# Fitting a minibinder to an antitoxin domain

An arginine projects from a helix of the target, offering both a positive charge to pair with and a long stem to lie against. The target is an antitoxin Xre/MbcA/ParS-like toxin-binding domain-containing protein from Micrococcaceae, and the binder has 63 residues.

Target sequence: MSMISVGQAYRETSRMDIHTVARELNEALGPTLVAVLAGVRDRKLPGKWAKPDGVSPRHESERRLKTAHRVWRSLSQSTDAHIARSWFISLNPLLDETAPVEALNAGMDRAVLEAAAAYLADAHDI

Starting binder: MKKFKFTKKQKKKLKKAKKKGMSFDEFDDFIDDLDYDQLMSLIKHGFKNYEEFIEFILKILEE

That arginine is target R85, which forms salt bridges with binder D28 and D32 in helix 2. Binder helix 3 rests L39 against target T32, L33 and V36, while binder F27, Y50 and F53 meet target I89.

All structures and binding outcomes here are predictions from a computed interface, not measurements. Each mutant is compared with the parent sequence, the best design up to that point.

## D35T, Y36F and F47H

What do D35T, Y36F and F47H do to the starting binder?

Prediction: Binding is reduced. Without its hydroxyl, binder residue 36 loses a hydrogen bond to target N105, and it also leaves target A35. Binder H47 keeps the backbone bond to target L91, and binder T35 remains peripheral. The lost contacts may contribute, but no replacement is tested alone.

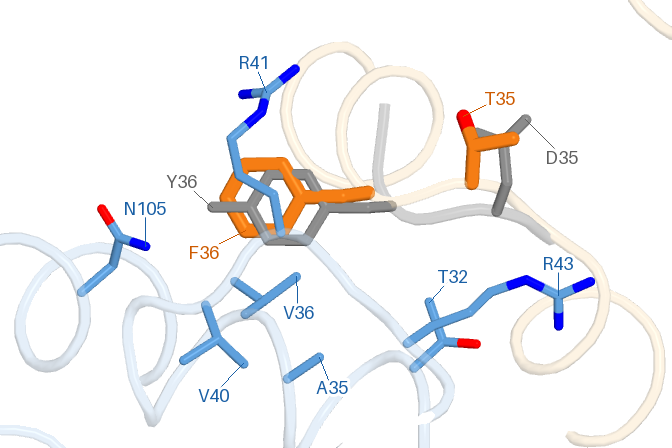
Y36F and D35T near target T32, V36 and N105, with old side chains gray, new ones orange and target residues blue. Only one of the repeated predictions is pictured each time, with dashes for its possible hydrogen bonds; the text goes by what most predictions agree on, which may be fewer bonds.

## L39N, M40I and I43F

How does helix 3 take L39N, M40I and I43F?

Prediction: Binding is greatly reduced, and the mutant cannot be placed reliably on the target. In the parent sequence, these positions cover target T32, L33, V36, V101 and N105. A polar asparagine plausibly suits this largely nonpolar patch poorly, though the other shape changes may matter too.

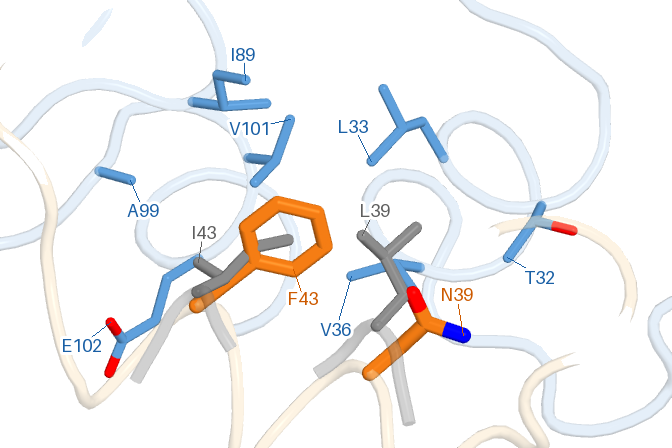
I43F and L39N with target L33, V36, I89 and V101.

## D32S, L39F and F47H

What follows from combining D32S, L39F and F47H?

Prediction: Binding is reduced. Binder F39 reaches further, to target I89 and V101, but binder S32 loses the salt bridge to target R85, showing backbone bonds to target T32 and R43 instead. Packing also shifts elsewhere. The lost charge pair may outweigh the extra nonpolar contact.

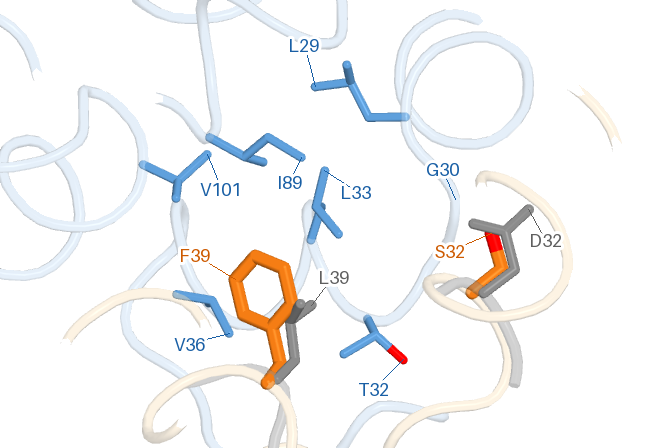
L39F and D32S with target T32, L33, V36 and I89.

## Y36A, M40R and K44R

How does a mutant with Y36A, M40R and K44R fare?

Prediction: Binding is improved, and all three replacements enter the parent sequence. Binder R44 forms a salt bridge with target E102, which lysine only grazed. Binder A36 keeps just target R41, and binder R40 keeps target V36 but leaves N105. Binder I43 gains target I89 and E102, and binder D28 adds a backbone bond to target R85. These gains may more than repay the tyrosine's lost contacts.

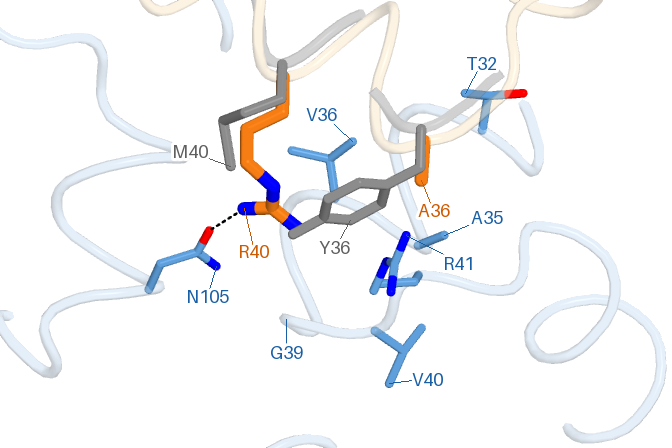
Y36A and M40R with target V36, V40, R41 and N105.

## D32E, D37Q and F47Y

What is the effect of D32E, D37Q and F47Y?

Prediction: Binding is reduced. The longer binder E32 gains contacts along target G30 to L33 but stops pairing with target R85. Neutral binder Q37 gives up the salt bridge to target R41, while binder Y47 preserves its backbone bond. The new contacts apparently do not replace the charge pairs.

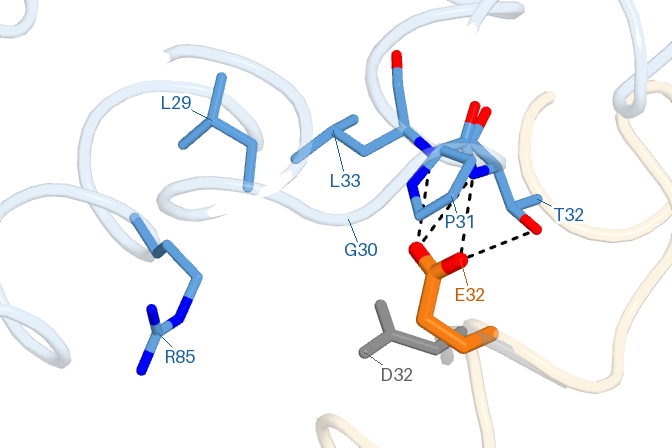
D32E with target G30, P31, T32 and R85.

## D25E, D28E and D32Y

How does helix 2 respond to D25E, D28E and D32Y?

Prediction: Binding is essentially unchanged, so the parent sequence stays. Binder E28 still pairs with target R85 and picks up a hydrogen bond to target H82 as binder E25 loses one. Binder Y32 trades its salt bridge for packing against target G30 and P31. Gains and losses may cancel.

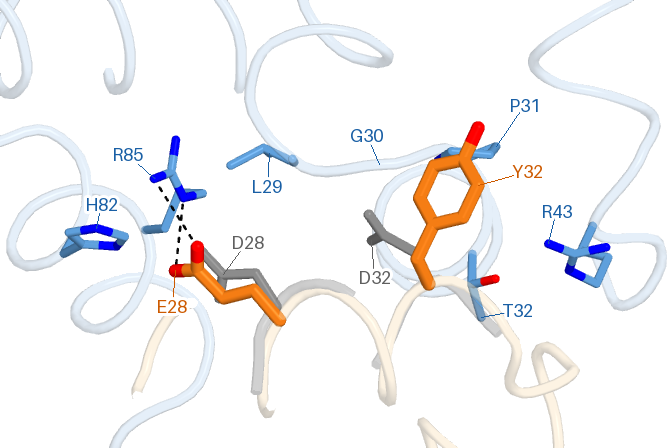
D32Y and D28E with target G30, P31, H82 and R85.

## I31A, L39F and N49H

Where do I31A, L39F and N49H leave the design?

Prediction: Binding is about unchanged, and nothing is carried forward. Binder F39 keeps the leucine's contacts and adds target I89, while binder A31 and H49 stay at the margin. Position 39 seems able to hold a ring in this setting, without evident benefit.

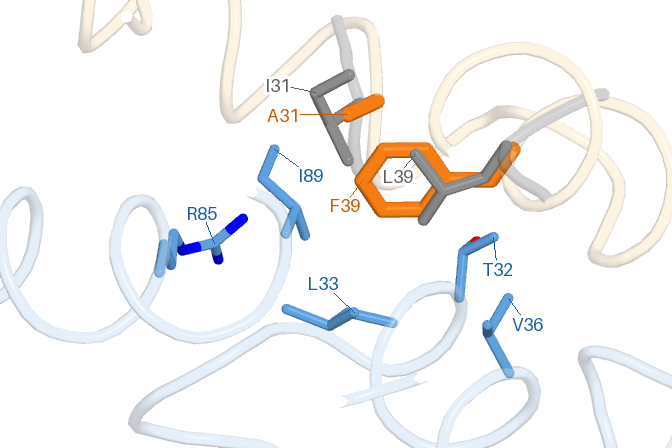
L39F and I31A with target T32, V36, R85 and I89.

## F24P, I31V and Y50R

What happens with F24P, I31V and Y50R?

Prediction: Binding is improved, making this mutant the parent sequence. Binder R50 exchanges packing on target S86 and I89 for a hydrogen bond to the backbone of target H82, a natural role for arginine. Binder P24 still meets target H82, and binder V31 remains marginal. Binder F27 regains target I89, although binder R44 loses its salt bridge. No single replacement can be credited.

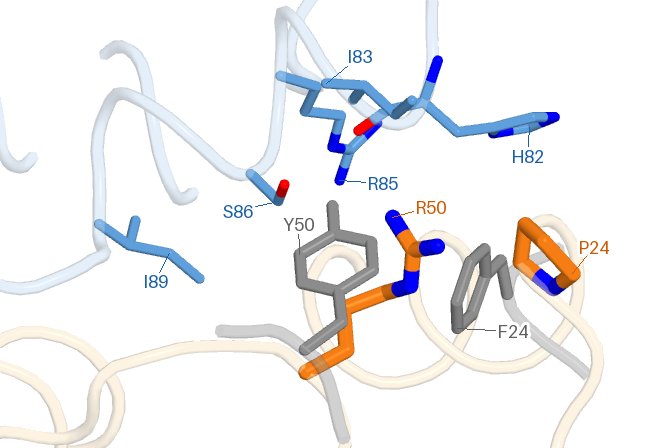
Y50R and F24P with target H82, S86 and I89.

## V31F, D37V and K48E

What do V31F, D37V and K48E bring?

Prediction: Binding is sharply reduced. Binder V37 cannot pair with target R41, and binder E48 stays peripheral. Binder F31 reaches target I89 and binder R44 recovers its salt bridge, but backbone bonds from binder D28 to target R85 and binder D32 to target T32 disappear. The bulky ring may displace helix 2, compounding the lost charge.

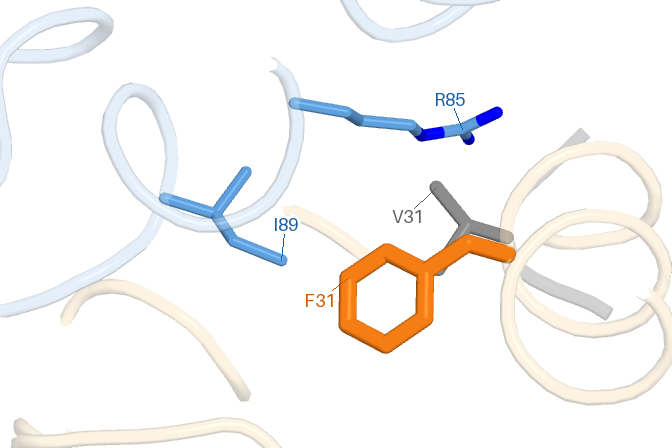
V31F with target R85 and I89.

## L34R, D37S and R44K

How do L34R, D37S and R44K affect the interface?

Prediction: Binding is reduced. Binder R34 keeps its backbone bond to target T32 but loses that to target R43, and binder S37 loses target R41. Binder K44 rests against target E102. Adding positive charge and removing an acid near the target's arginines is a plausible cost.

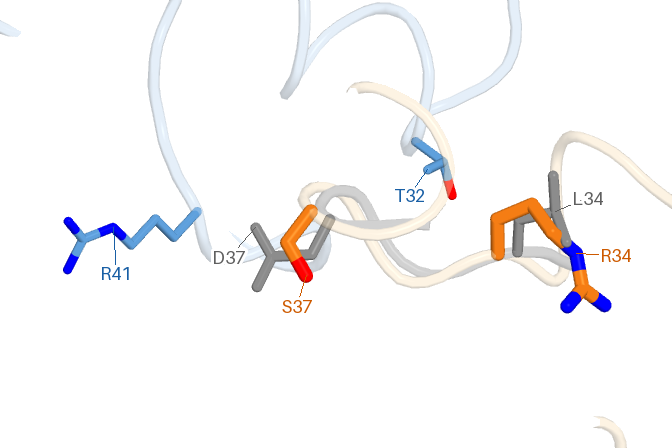
L34R and D37S with target T32 and R41.

## R40Y, I43K and G46I

What results from R40Y, I43K and G46I?

Prediction: Binding is greatly reduced, with no dependable bound arrangement. In the parent sequence, binder I43 lies against target I89, V101 and E102, and binder R40 bonds to the backbone of target V40. Burying a lysine, losing that bond or crowding the loop at binder G46 could each be responsible.

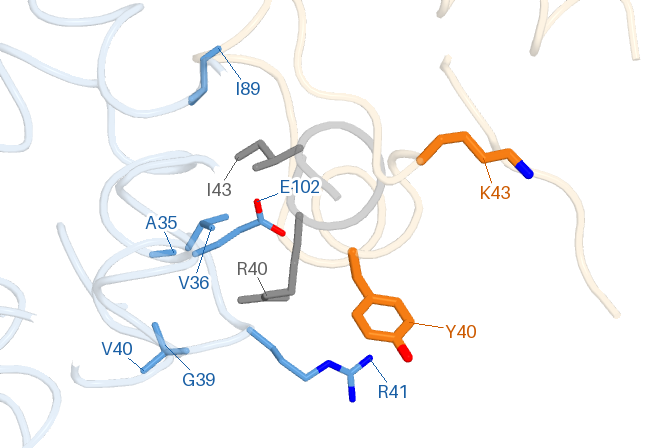
I43K and R40Y overlaid on the parent's pose, with target V36, V40, I89 and E102.

## D32H, L34T and D35E

How does the binder do with D32H, L34T and D35E?

Prediction: Binding is much reduced, despite new salt bridges from binder E35 to target R43 and binder R44 to target E102. Target R85 loses both its pairing with binder residue 32 and its backbone bond from binder D28, and binder T34 loses target R43. Charge pairs do not appear interchangeable here.

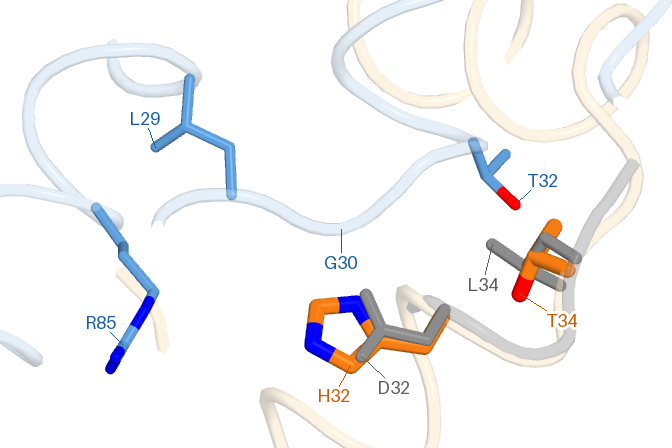
D32H and L34T with target G30, T32 and R85.

## F4M, R40M and R44K

What comes of F4M, R40M and R44K?

Prediction: Binding is effectively unchanged, and the parent sequence stands. Binder M40 swaps the bond to target V40 for contact with target N105, while still covering target V36. Binder M4 makes no lasting contact, and binder K44 only brushes target E102. Either long side chain seems acceptable at position 40.

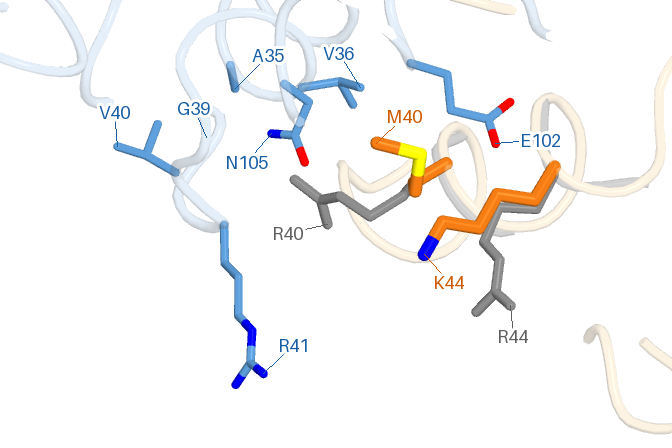
R40M and R44K with target V36, V40, E102 and N105.

## L34K, L39F and K48R

What should be expected from L34K, L39F and K48R?

Prediction: Binding is strongly reduced, and the model finds no convincing placement. Binder F39 was tolerated in an earlier combination, and binder K48 hardly meets the target. Suspicion falls on a positive charge at binder position 34, whose backbone had bonded to target T32 and R43, but the contacts cannot settle this.

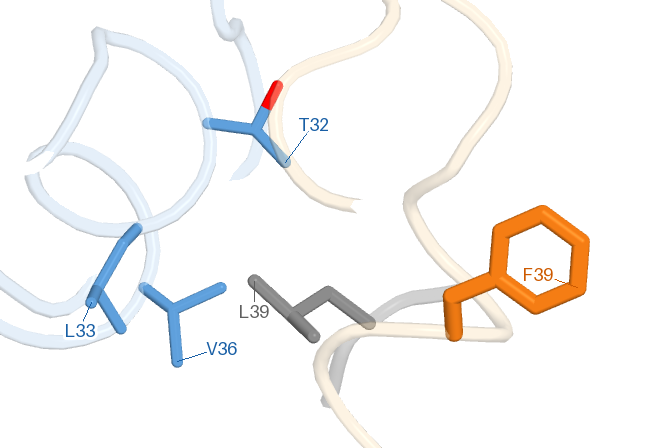
L39F overlaid on the parent's pose, with target T32, L33 and V36.

## D32E, L39K and F47V

How do D32E, L39K and F47V compare with the parent sequence?

Prediction: Binding is greatly reduced, leaving the bound geometry uncertain. Binder K39 would bring a charge against nonpolar target L33 and V36, a likely penalty. Binder E32 previously failed to pair with target R85, and the effect of binder V47 on the backbone bond to target L91 is unknown.

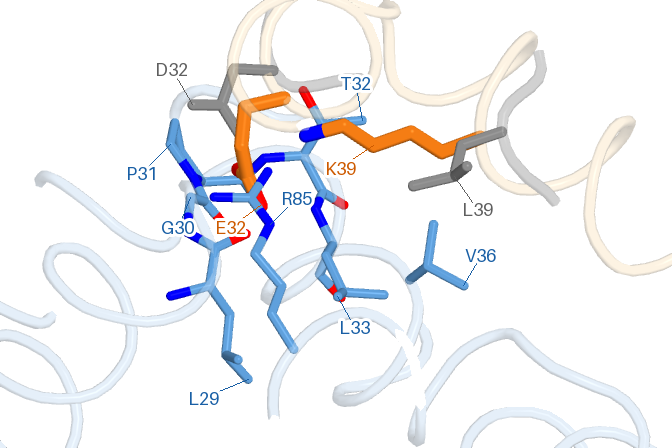
D32E and L39K overlaid on the parent's pose, with target T32, L33, V36 and R85.

## D28Q, D32G and L39V

What changes with D28Q, D32G and L39V?

Prediction: Binding is severely reduced, and no trustworthy complex emerges. Both acids that pair with target R85 are gone, and binder V39 has less reach toward target L33 and V36. Charge pairing and packing probably suffer together.

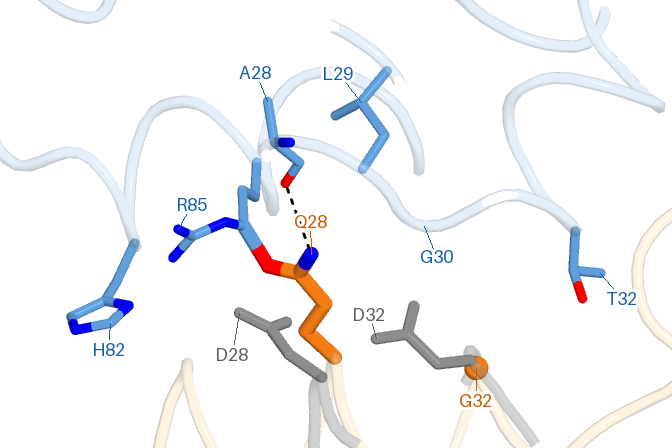
D28Q and D32G with target T32, H82 and R85.

## K3H, D25S and I57L

What is the outcome of K3H, D25S and I57L?

Prediction: Binding is improved, and all three replacements are kept. Binder S25 only skims target H82, where aspartate had packed and hydrogen bonded. Binder positions 3 and 57 make no lasting target contact before or after. The contacts do not explain this gain.

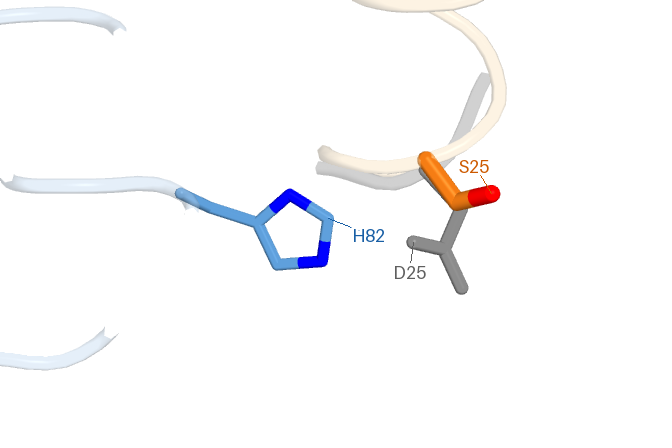
D25S with target H82.

## What this target wants from a binder

The last mutant is the best overall, with predicted binding greatly improved over the start. It carries K3H, F24P, D25S, I31V, Y36A, M40R, K44R, Y50R and I57L.

Final binder: MKHFKFTKKQKKKLKKAKKKGMSPSEFDDFVDDLDADQLRSLIRHGFKNREEFIEFLLKILEE

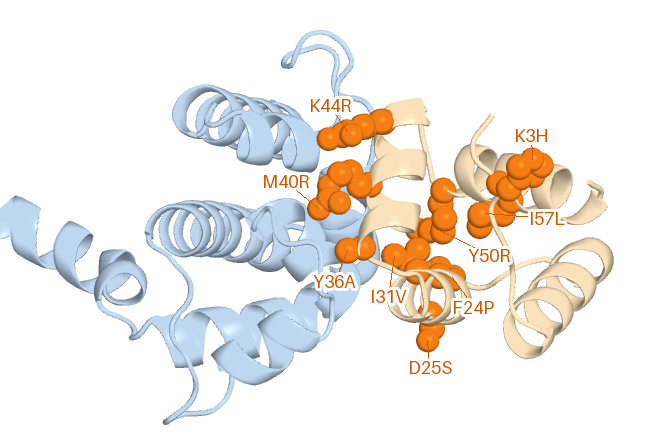
The final complex, with the target pale blue, the binder pale orange and side chains that differ from the start as orange spheres.

The predictions favor acids facing the target's arginines: binder D28 and D32 at target R85, and binder D37 at target R41. Every mutant lacking D37 fares worse, though always with other replacements present. The combination containing binder E28 and Y32 is tolerated, so there is some latitude around target R85.

They also favor a nonpolar center, with binder L39 on target T32, L33 and V36, and binder F27, I43 and F53 around target I89. Phenylalanine at binder position 39 is at best neutral in the combinations tried. Backbone bonds from binder positions 32, 34 and 47 complete the fit.

Around this center, the favored design has a small alanine at binder position 36, a long side chain at 40, and binder P24 and R50 beside target H82. The predictions argue against polar or charged residues at binder positions 39 and 43, positive charge at 34, and removing both acids from around target R85. Because replacements come in groups, each of these preferences remains an inference.